The target was an alpha/beta hydrolase fold-3 domain-containing protein from Limosilactobacillus fermentum.

Target sequence, possibly a single domain: MNSRRVIKQDVWIERPDHSNLRLAIFRAKQVATKHPATGILWLHGGGYALETAENALVYAEQLVADGRSVMVAPEYTTSALAPYPAALDDCYLALTWLRDNATRFGVNPNQLVVGGDSAGEGLTAAVCLRARDQGDVKIDW

Starting antibody Fv, numbered sequentially along each chain: VH: QVQLVQSGAEVKKPGASVKVSCKAFGYISTKYRIHWVRQAPGQGLEWVGWIGISSGDTNYAQKFQGRVTMTRDTSISTAYMELSRLRSDDTAVYYCARLNMSHQILDIWGQGTMVTVSS VL: DIQMTQSPSSVSASVGDRVTIACRASESVIRALNWYQQRPGKAPQLLIYAASKLHSGVPSRFSGSGSGTDFTLTINSLQPEDFATYYCQQDLDEPWTFGGGTKLEIK

The predicted pose of the binder on its target:
Amino acid sequence: MNSRRVIKQDVWIERPDHSNLRLAIFRAKQVATKHPATGILWLHGGGYALETAENALVYAEQLVADGRSVMVAPEYTTSALAPYPAALDDCYLALTWLRDNATRFGVNPNQLVVGGDSAGEGLTAAVCLRARDQGDVKIDW
Amino acid sequence: QVQLVQSGAEVKKPGASVKVSCKAFGYISTKYRIHWVRQAPGQGLEWVGWIGISSGDTNYAQKFQGRVTMTRDTSISTAYMELSRLRSDDTAVYYCARLNMSHQILDIWGQGTMVTVSS
Amino acid sequence: DIQMTQSPSSVSASVGDRVTIACRASESVIRALNWYQQRPGKAPQLLIYAASKLHSGVPSRFSGSGSGTDFTLTINSLQPEDFATYYCQQDLDEPWTFGGGTKLEIK
């Protein structure tokens, strides 16, 4: 699903138990070429298939269409499917993937931010705390 | 640890179809993509398309639309590429390759299947 | 479709030489540029991804550079096993496309 200004692509990454996590990647059709982009980990609100990573497209139109940011939205395991820490683990895995793959998309791996709406706001805080505690991923906000 | 083993060489006449198989060993997930890339004798590499193993989703290069069909059988971890209405310029080695999910790259390749189309 | 052009189409060199191979994209691929080595009779093998990142197990004499439309593969201190054909490939947009290849022949 694409818009006139934003491209969405899916990538699948492997969880430690060898199951797969889908990441929706949103980037501008026209890439800003002179400066590295900001990497955005976007954590959707809600808990079911219709409130999945695809819901991020509305925010991607606003945040990435100018080519200065690239957004990654994991289809993380919701609390309806598994208890804490499943959602946090998925979001953190996506964050580390974003760091490790930042260069491919012209993203500065030192310019990563985490955001979200509704239920995603709580996960945002939890992801940031884990990154601080583990020290393996730098988050700008 | 992951290995892709392809079916053996095929000789076909123009107008026929060929179906090449690609079996994955050492892989327990069904949520991955198999890409197909071909190489005519003495020529470079040409991307044909991919199939998502769990979803069955496919994407084909425009050149092959209408002639290629990719399928899979998840019970035996095998992907297939079928090419129909063969012509002599379809003579090539056909490779399958797995998408590495960590970096989204083709890091594991099958050994290739030679398909020869001649009258 | 993004077209990939490699130069030169072939090069002859001696063991120990430094070799560079160029790849040009018809439009920006950012850094979504991979390099493959294909030895005679074998499947391609990934060398470099994301323009400059060395794939696991690849010797450090291989390096990649560039961004946007212009990319370079460099082999320092050429070895006999480096006799092969090298391909660049963009993976920013589908269809994924390859360069025409550069055949490296050892004198």

All structures and effects on binding described here were predicted by computation, not measured.

## Step 1: VH Lys31

With alanine in place of VH Lys31, in CDR-H1, the modelled interface improved. Lysine had rested against target Trp12 and Asn20, with a backbone hydrogen bond to the latter. Alanine lay against target Glu14, His18 and Ser19 instead, while VH Arg33 came into contact with target Trp12. The shorter side chain probably let the loop settle differently on this surface. This variant became the working design.

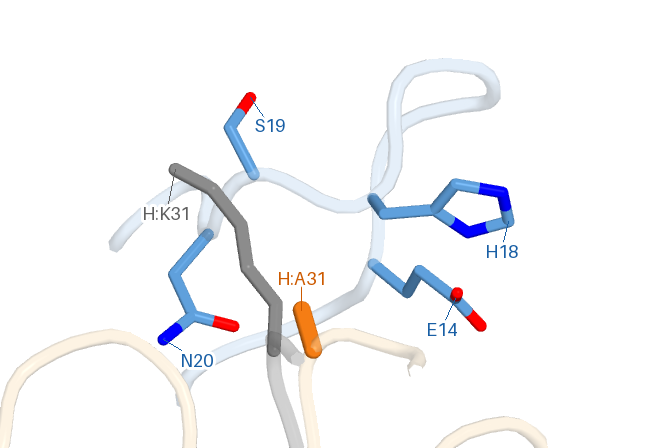
Alanine (orange) in place of VH Lys31 (gray), near target Glu14, His18, Ser19 and Asn20 (blue), with the old binder overlaid on the new pose. The close-ups each come from a single predicted structure, whose polar contacts are dashed; the text goes by what most predictions agree on, which may be fewer bonds.

## Step 2: VH Ser102

Aspartate in place of VH Ser102, in CDR-H3, was strongly disfavored by the calculation. It kept serine's backbone hydrogen bond to target Asn101 and added another to Trp97. However, VH Ala31 parted from target His18, VH Arg33 left target Trp12, and VH Gln104 lost its hydrogen bond to that tryptophan's backbone. A negative charge may sit poorly beside the target helix carrying Asp100. Serine was retained.

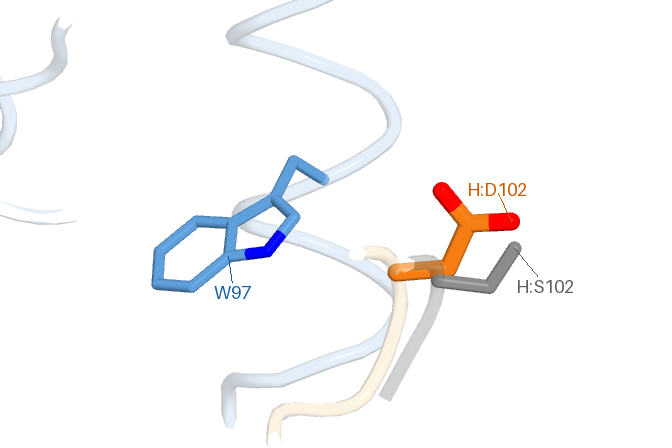
Aspartate in place of VH Ser102, shown with target Trp97.

## Step 3: VH Ser29

Asparagine in place of VH Ser29, in CDR-H1, was about neutral by the score. Serine had only grazed target His18, whereas the longer amide formed hydrogen bonds to target Glu14 and Asn20, and VL Ile30 reached target Val31. In exchange, VH Ala31 lost target His18, VH Arg33 lost target Trp12, and VL Leu92 gave up a backbone hydrogen bond to target Gln9. Gains and losses apparently cancelled, and the edit was not kept.

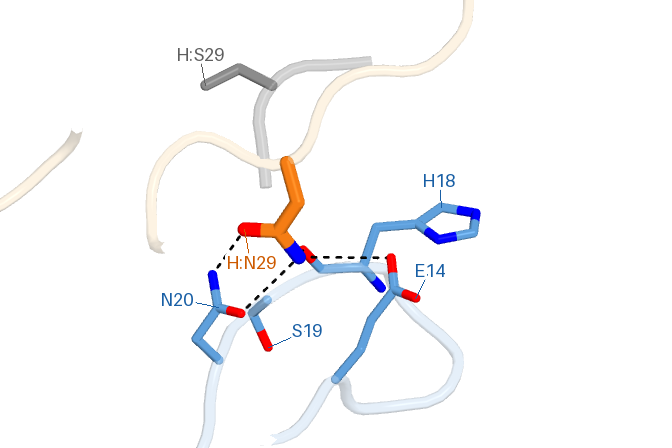
Asparagine in place of VH Ser29, near target Glu14, His18, Ser19 and Asn20, with the old binder overlaid on the new pose.

## Step 4: VH Ser102

Tyrosine in place of VH Ser102 was computed to be favorable. The backbone hydrogen bond to target Asn101 persisted and another formed to Trp97, while the tyrosine lay against target Trp97 and Asp100 and hydrogen-bonded to the latter. VH His103 gained a hydrogen bond to target Asn101, although VH Met101 lost touch with target Ile13.

Aspartate had made the same backbone bonds, so the benefit probably came from the side chain: an uncharged ring can cover the helix surface while still offering a polar group. The edit joined VH Ala31 in the working design.

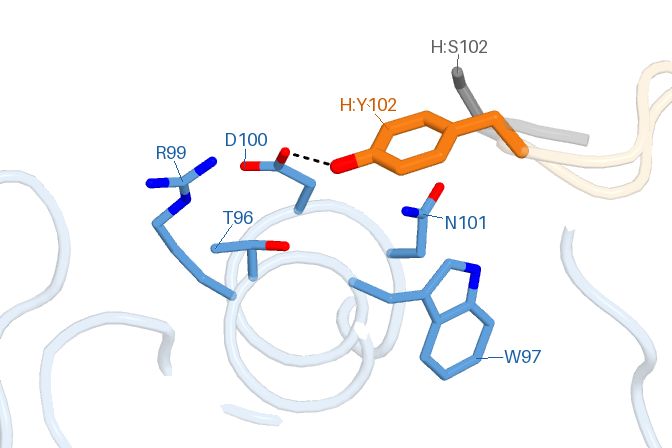
Tyrosine in place of VH Ser102, with target Thr96, Trp97, Arg99, Asp100 and Asn101.

## Step 5: VL Ile30

Asparagine in place of VL Ile30, in CDR-L1, made the modelled interface deteriorate sharply. Isoleucine had leaned on target Phe105. Asparagine still touched that residue, hydrogen-bonded to its backbone and reached target Gly106, and VL Leu92 added a backbone hydrogen bond to target Arg27. Farther away, VH Ser29 left target His18, and VH His103 and Gln104 lost their hydrogen bonds to target Asn101 and Trp12, respectively. A polar amide was probably a poor substitute for hydrocarbon beside an aromatic ring, and it was rejected.

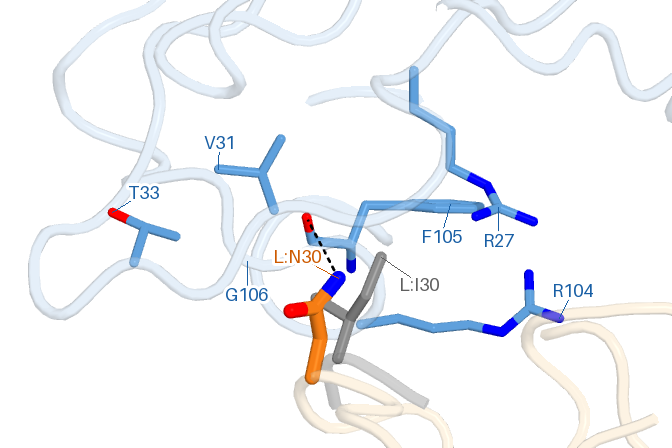
Asparagine in place of VL Ile30, among target residues including Arg27, Val31, Phe105 and Gly106.

## Step 6: VL Asp91

Phenylalanine in place of VL Asp91, in CDR-L3, was far inferior by the score. Aspartate had held target Arg104 through a salt bridge and a backbone hydrogen bond. The variant could not be placed reliably on the target, so its contacts were uncertain. Replacing the arginine's charge partner with a bulky, neutral ring was a plausible cause. The working design kept aspartate.

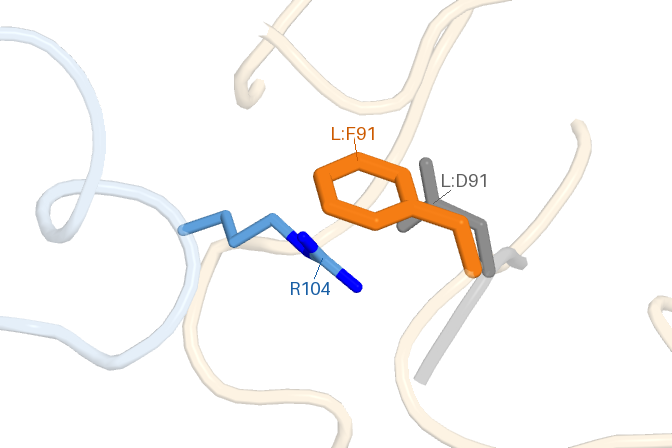
Phenylalanine in place of VL Asp91, near target Arg104, with the variant overlaid on the earlier design's pose.

## Step 7: VL Ile30

Valine in place of VL Ile30 was computed to be unfavorable. Both side chains touched target Phe105, so the contacts alone did not explain the difference. Valine is hydrophobic but one carbon smaller, and it may have filled the space less well, which would fit a milder penalty than that of polar asparagine. Isoleucine stayed.

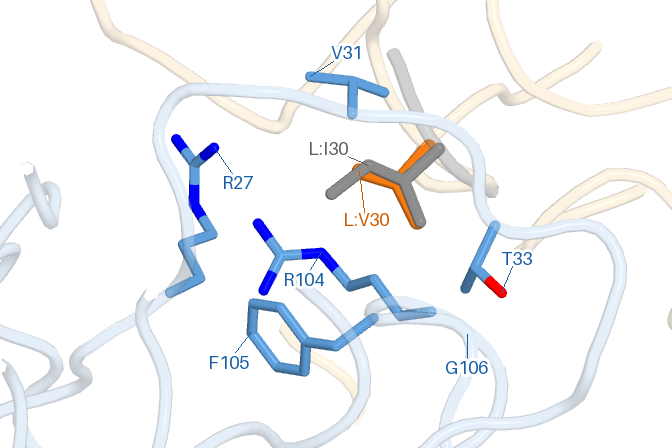
Valine in place of VL Ile30, among target residues including Val31, Arg104 and Phe105.

## Step 8: VH Gly52

Leucine in place of VH Gly52, in CDR-H2, was favored by the calculation. Glycine, lacking a side chain, had made no consistent contact, whereas leucine settled against target Trp12. VH Trp50 also met that tryptophan, and VH Ser54 gained a hydrogen bond to target Asn20. The added nonpolar surface probably helped bury the indole ring and bring the loop into the interface. The edit was carried forward alongside VH Ala31 and Tyr102.

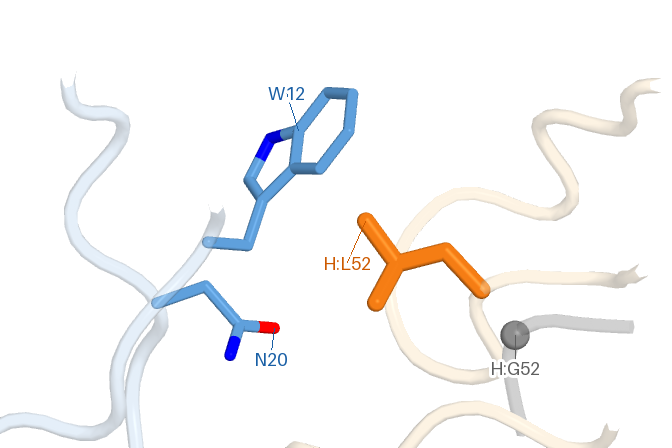
Leucine in place of VH Gly52, beside target Trp12 and Asn20.

## Step 9: VH Asp57

Lysine in place of VH Asp57, also in CDR-H2, left the score essentially unchanged. Aspartate had no lasting contact with the target, while lysine reached target Trp12. Its long hydrocarbon stem can lie along an aromatic ring, but this ring may already have been well enough covered. The edit was set aside.

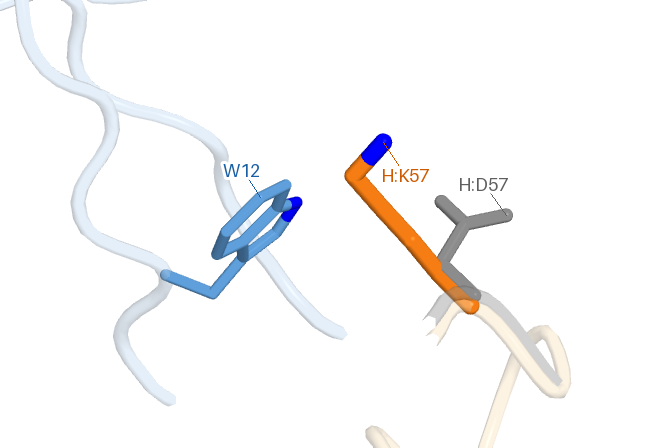
Lysine in place of VH Asp57, shown with target Trp12.

## Step 10: VH Gln104

With proline in place of VH Gln104, in CDR-H3, the modelled interface deteriorated. Glutamine had touched target Val11 and hydrogen-bonded to the backbone of Trp12 in the same strand. Proline contacted target Arg104 instead, as did VL Ala32, and VH His103 met target Asp100. Proline cannot donate a hydrogen bond and restricts a loop's shape, and the new helix contacts apparently did not make up for releasing the strand. Glutamine remained.

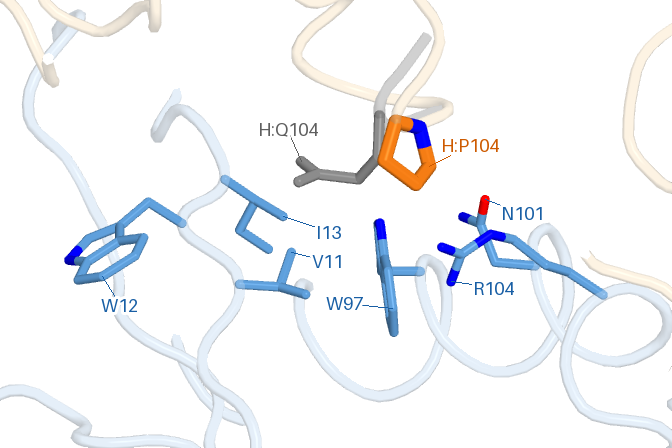
Proline in place of VH Gln104, among target residues including Val11, Trp12, Trp97 and Arg104.

## Step 11: VH Ala31

Leucine in place of VH Ala31 was inferior to the working design by the score. Alanine had nestled against target Glu14 and His18, but leucine found no stable partner, and VH Trp50 lost target Trp12. The branched side chain was probably too bulky for the close approach that alanine allowed. It was not adopted.

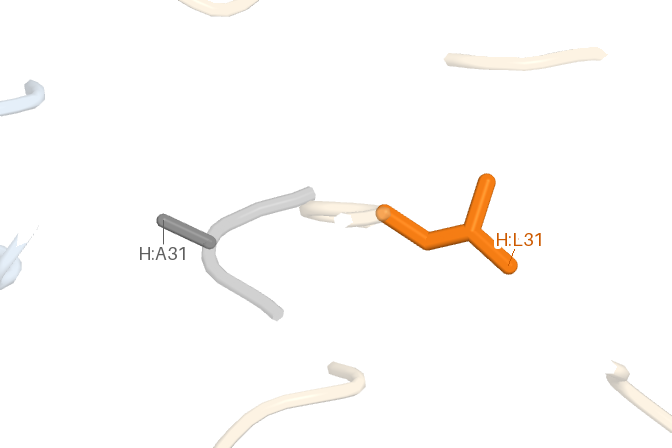
Leucine in place of VH Ala31, with the old binder overlaid on the new pose and no target residue near enough to draw.

## Step 12: VH Ala31

Arginine in place of VH Ala31 was disfavored by the calculation. It traded alanine's contacts with target Glu14 and His18 for those of the original lysine, lying against target Trp12 and Asn20 with a backbone hydrogen bond to the latter. VH Tyr27 gained a hydrogen bond to target His18, and VL Lys53 touched target Thr103. Yet VH Ser29 left target His18, and both VH Trp50 and Leu52 came off target Trp12.

Arginine may have competed with CDR-H2 for the tryptophan. Together, lysine, leucine and arginine suggested that this position suited a small residue, and alanine was kept.

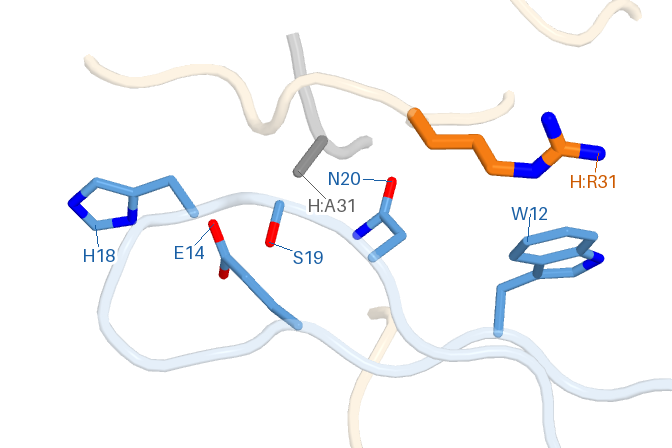
Arginine in place of VH Ala31, with target Trp12, Glu14, His18, Ser19 and Asn20.

## Step 13: VL Arg31

Methionine in place of VL Arg31, in CDR-L1, was computed to be roughly neutral. Either residue lay along target Thr103 and Arg104 and shared a main-chain hydrogen bond with the latter. The position therefore seemed to depend more on its backbone and aliphatic stem than on charge. The working design did not change.

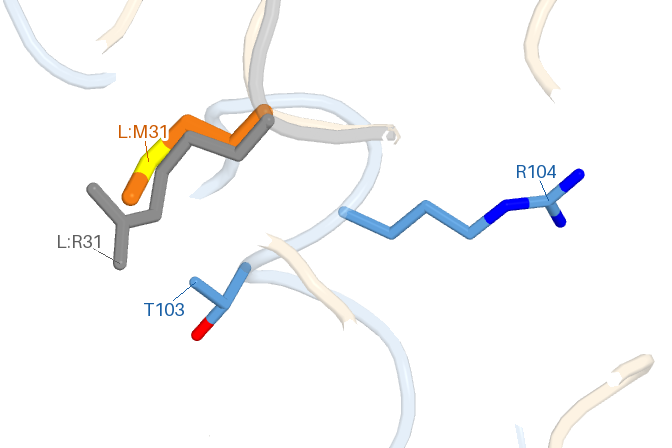
Methionine in place of VL Arg31, beside target Thr103 and Arg104.

## Step 14: VL Leu92

Isoleucine in place of VL Leu92, in CDR-L3, made no appreciable difference to the score. It preserved leucine's contacts with target Arg27 and Phe105 and added a backbone hydrogen bond to that arginine. The two isomers probably offered much the same nonpolar surface, and the extra bond brought no evident benefit. Leucine was retained.

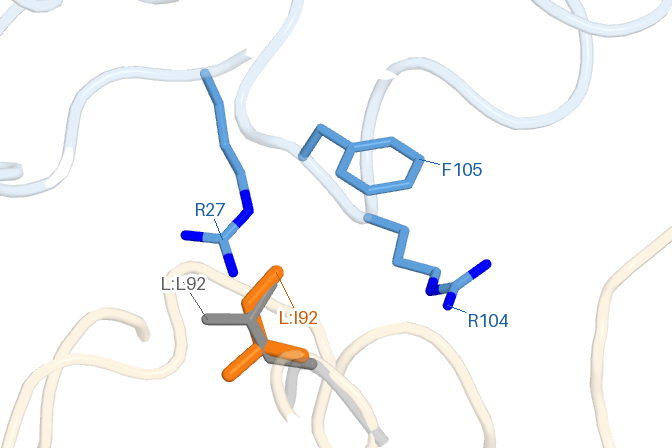
Isoleucine in place of VL Leu92, with target Arg27, Arg104 and Phe105.

## The resulting design

The best design overall carried alanine in place of VH Lys31, leucine in place of VH Gly52 and tyrosine in place of VH Ser102, with VL unchanged. It was far superior to the start by the score, and its interface was predicted with confidence.

Final sequence: VH: QVQLVQSGAEVKKPGASVKVSCKAFGYISTAYRIHWVRQAPGQGLEWVGWILISSGDTNYAQKFQGRVTMTRDTSISTAYMELSRLRSDDTAVYYCARLNMYHQILDIWGQGTMVTVSS VL: DIQMTQSPSSVSASVGDRVTIACRASESVIRALNWYQQRPGKAPQLLIYAASKLHSGVPSRFSGSGSGTDFTLTINSLQPEDFATYYCQQDLDEPWTFGGGTKLEIK

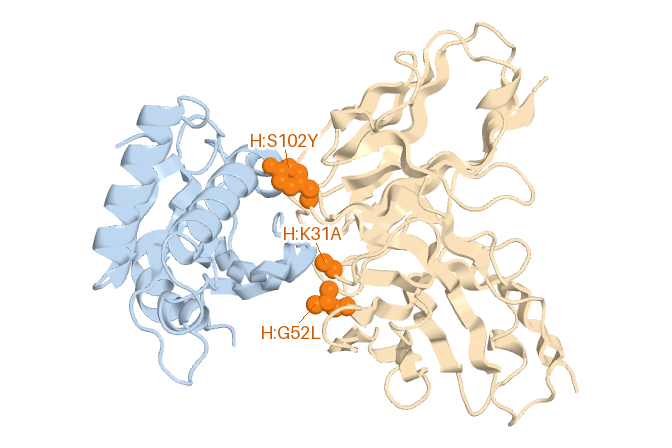
The whole final complex, with the target pale blue, the binder pale orange and the side chains that differ from the start as orange spheres.

## What the predictions favored

Along the target's strands, the predictions favored hydrophobic cover for Trp12, supplied by VH Trp50, Leu52 and Met101, with VH Gln104 hydrogen-bonding to its backbone. Beside target Glu14 and His18, they preferred a small side chain at VH position 31.

On the helical side, they favored an aromatic residue able to hydrogen-bond at VH position 102, against target Trp97 and Asp100, and an acidic partner for target Arg104 at VL position 91. Target Phe105 was best matched by a hydrophobic side chain of isoleucine's size at VL position 30. VL Asp93 also formed a salt bridge with target Arg27, though no edit tested its importance. VH positions 29 and 57 and VL positions 31 and 92 each tolerated the one alternative tried.

The calculations argued against large side chains at VH position 31, aspartate at VH position 102, proline at VH position 104, smaller or polar residues at VL position 30, and a bulky neutral ring at VL position 91. They also cautioned against judging an edit by its new hydrogen bonds alone, since these often came with the loss of contacts elsewhere.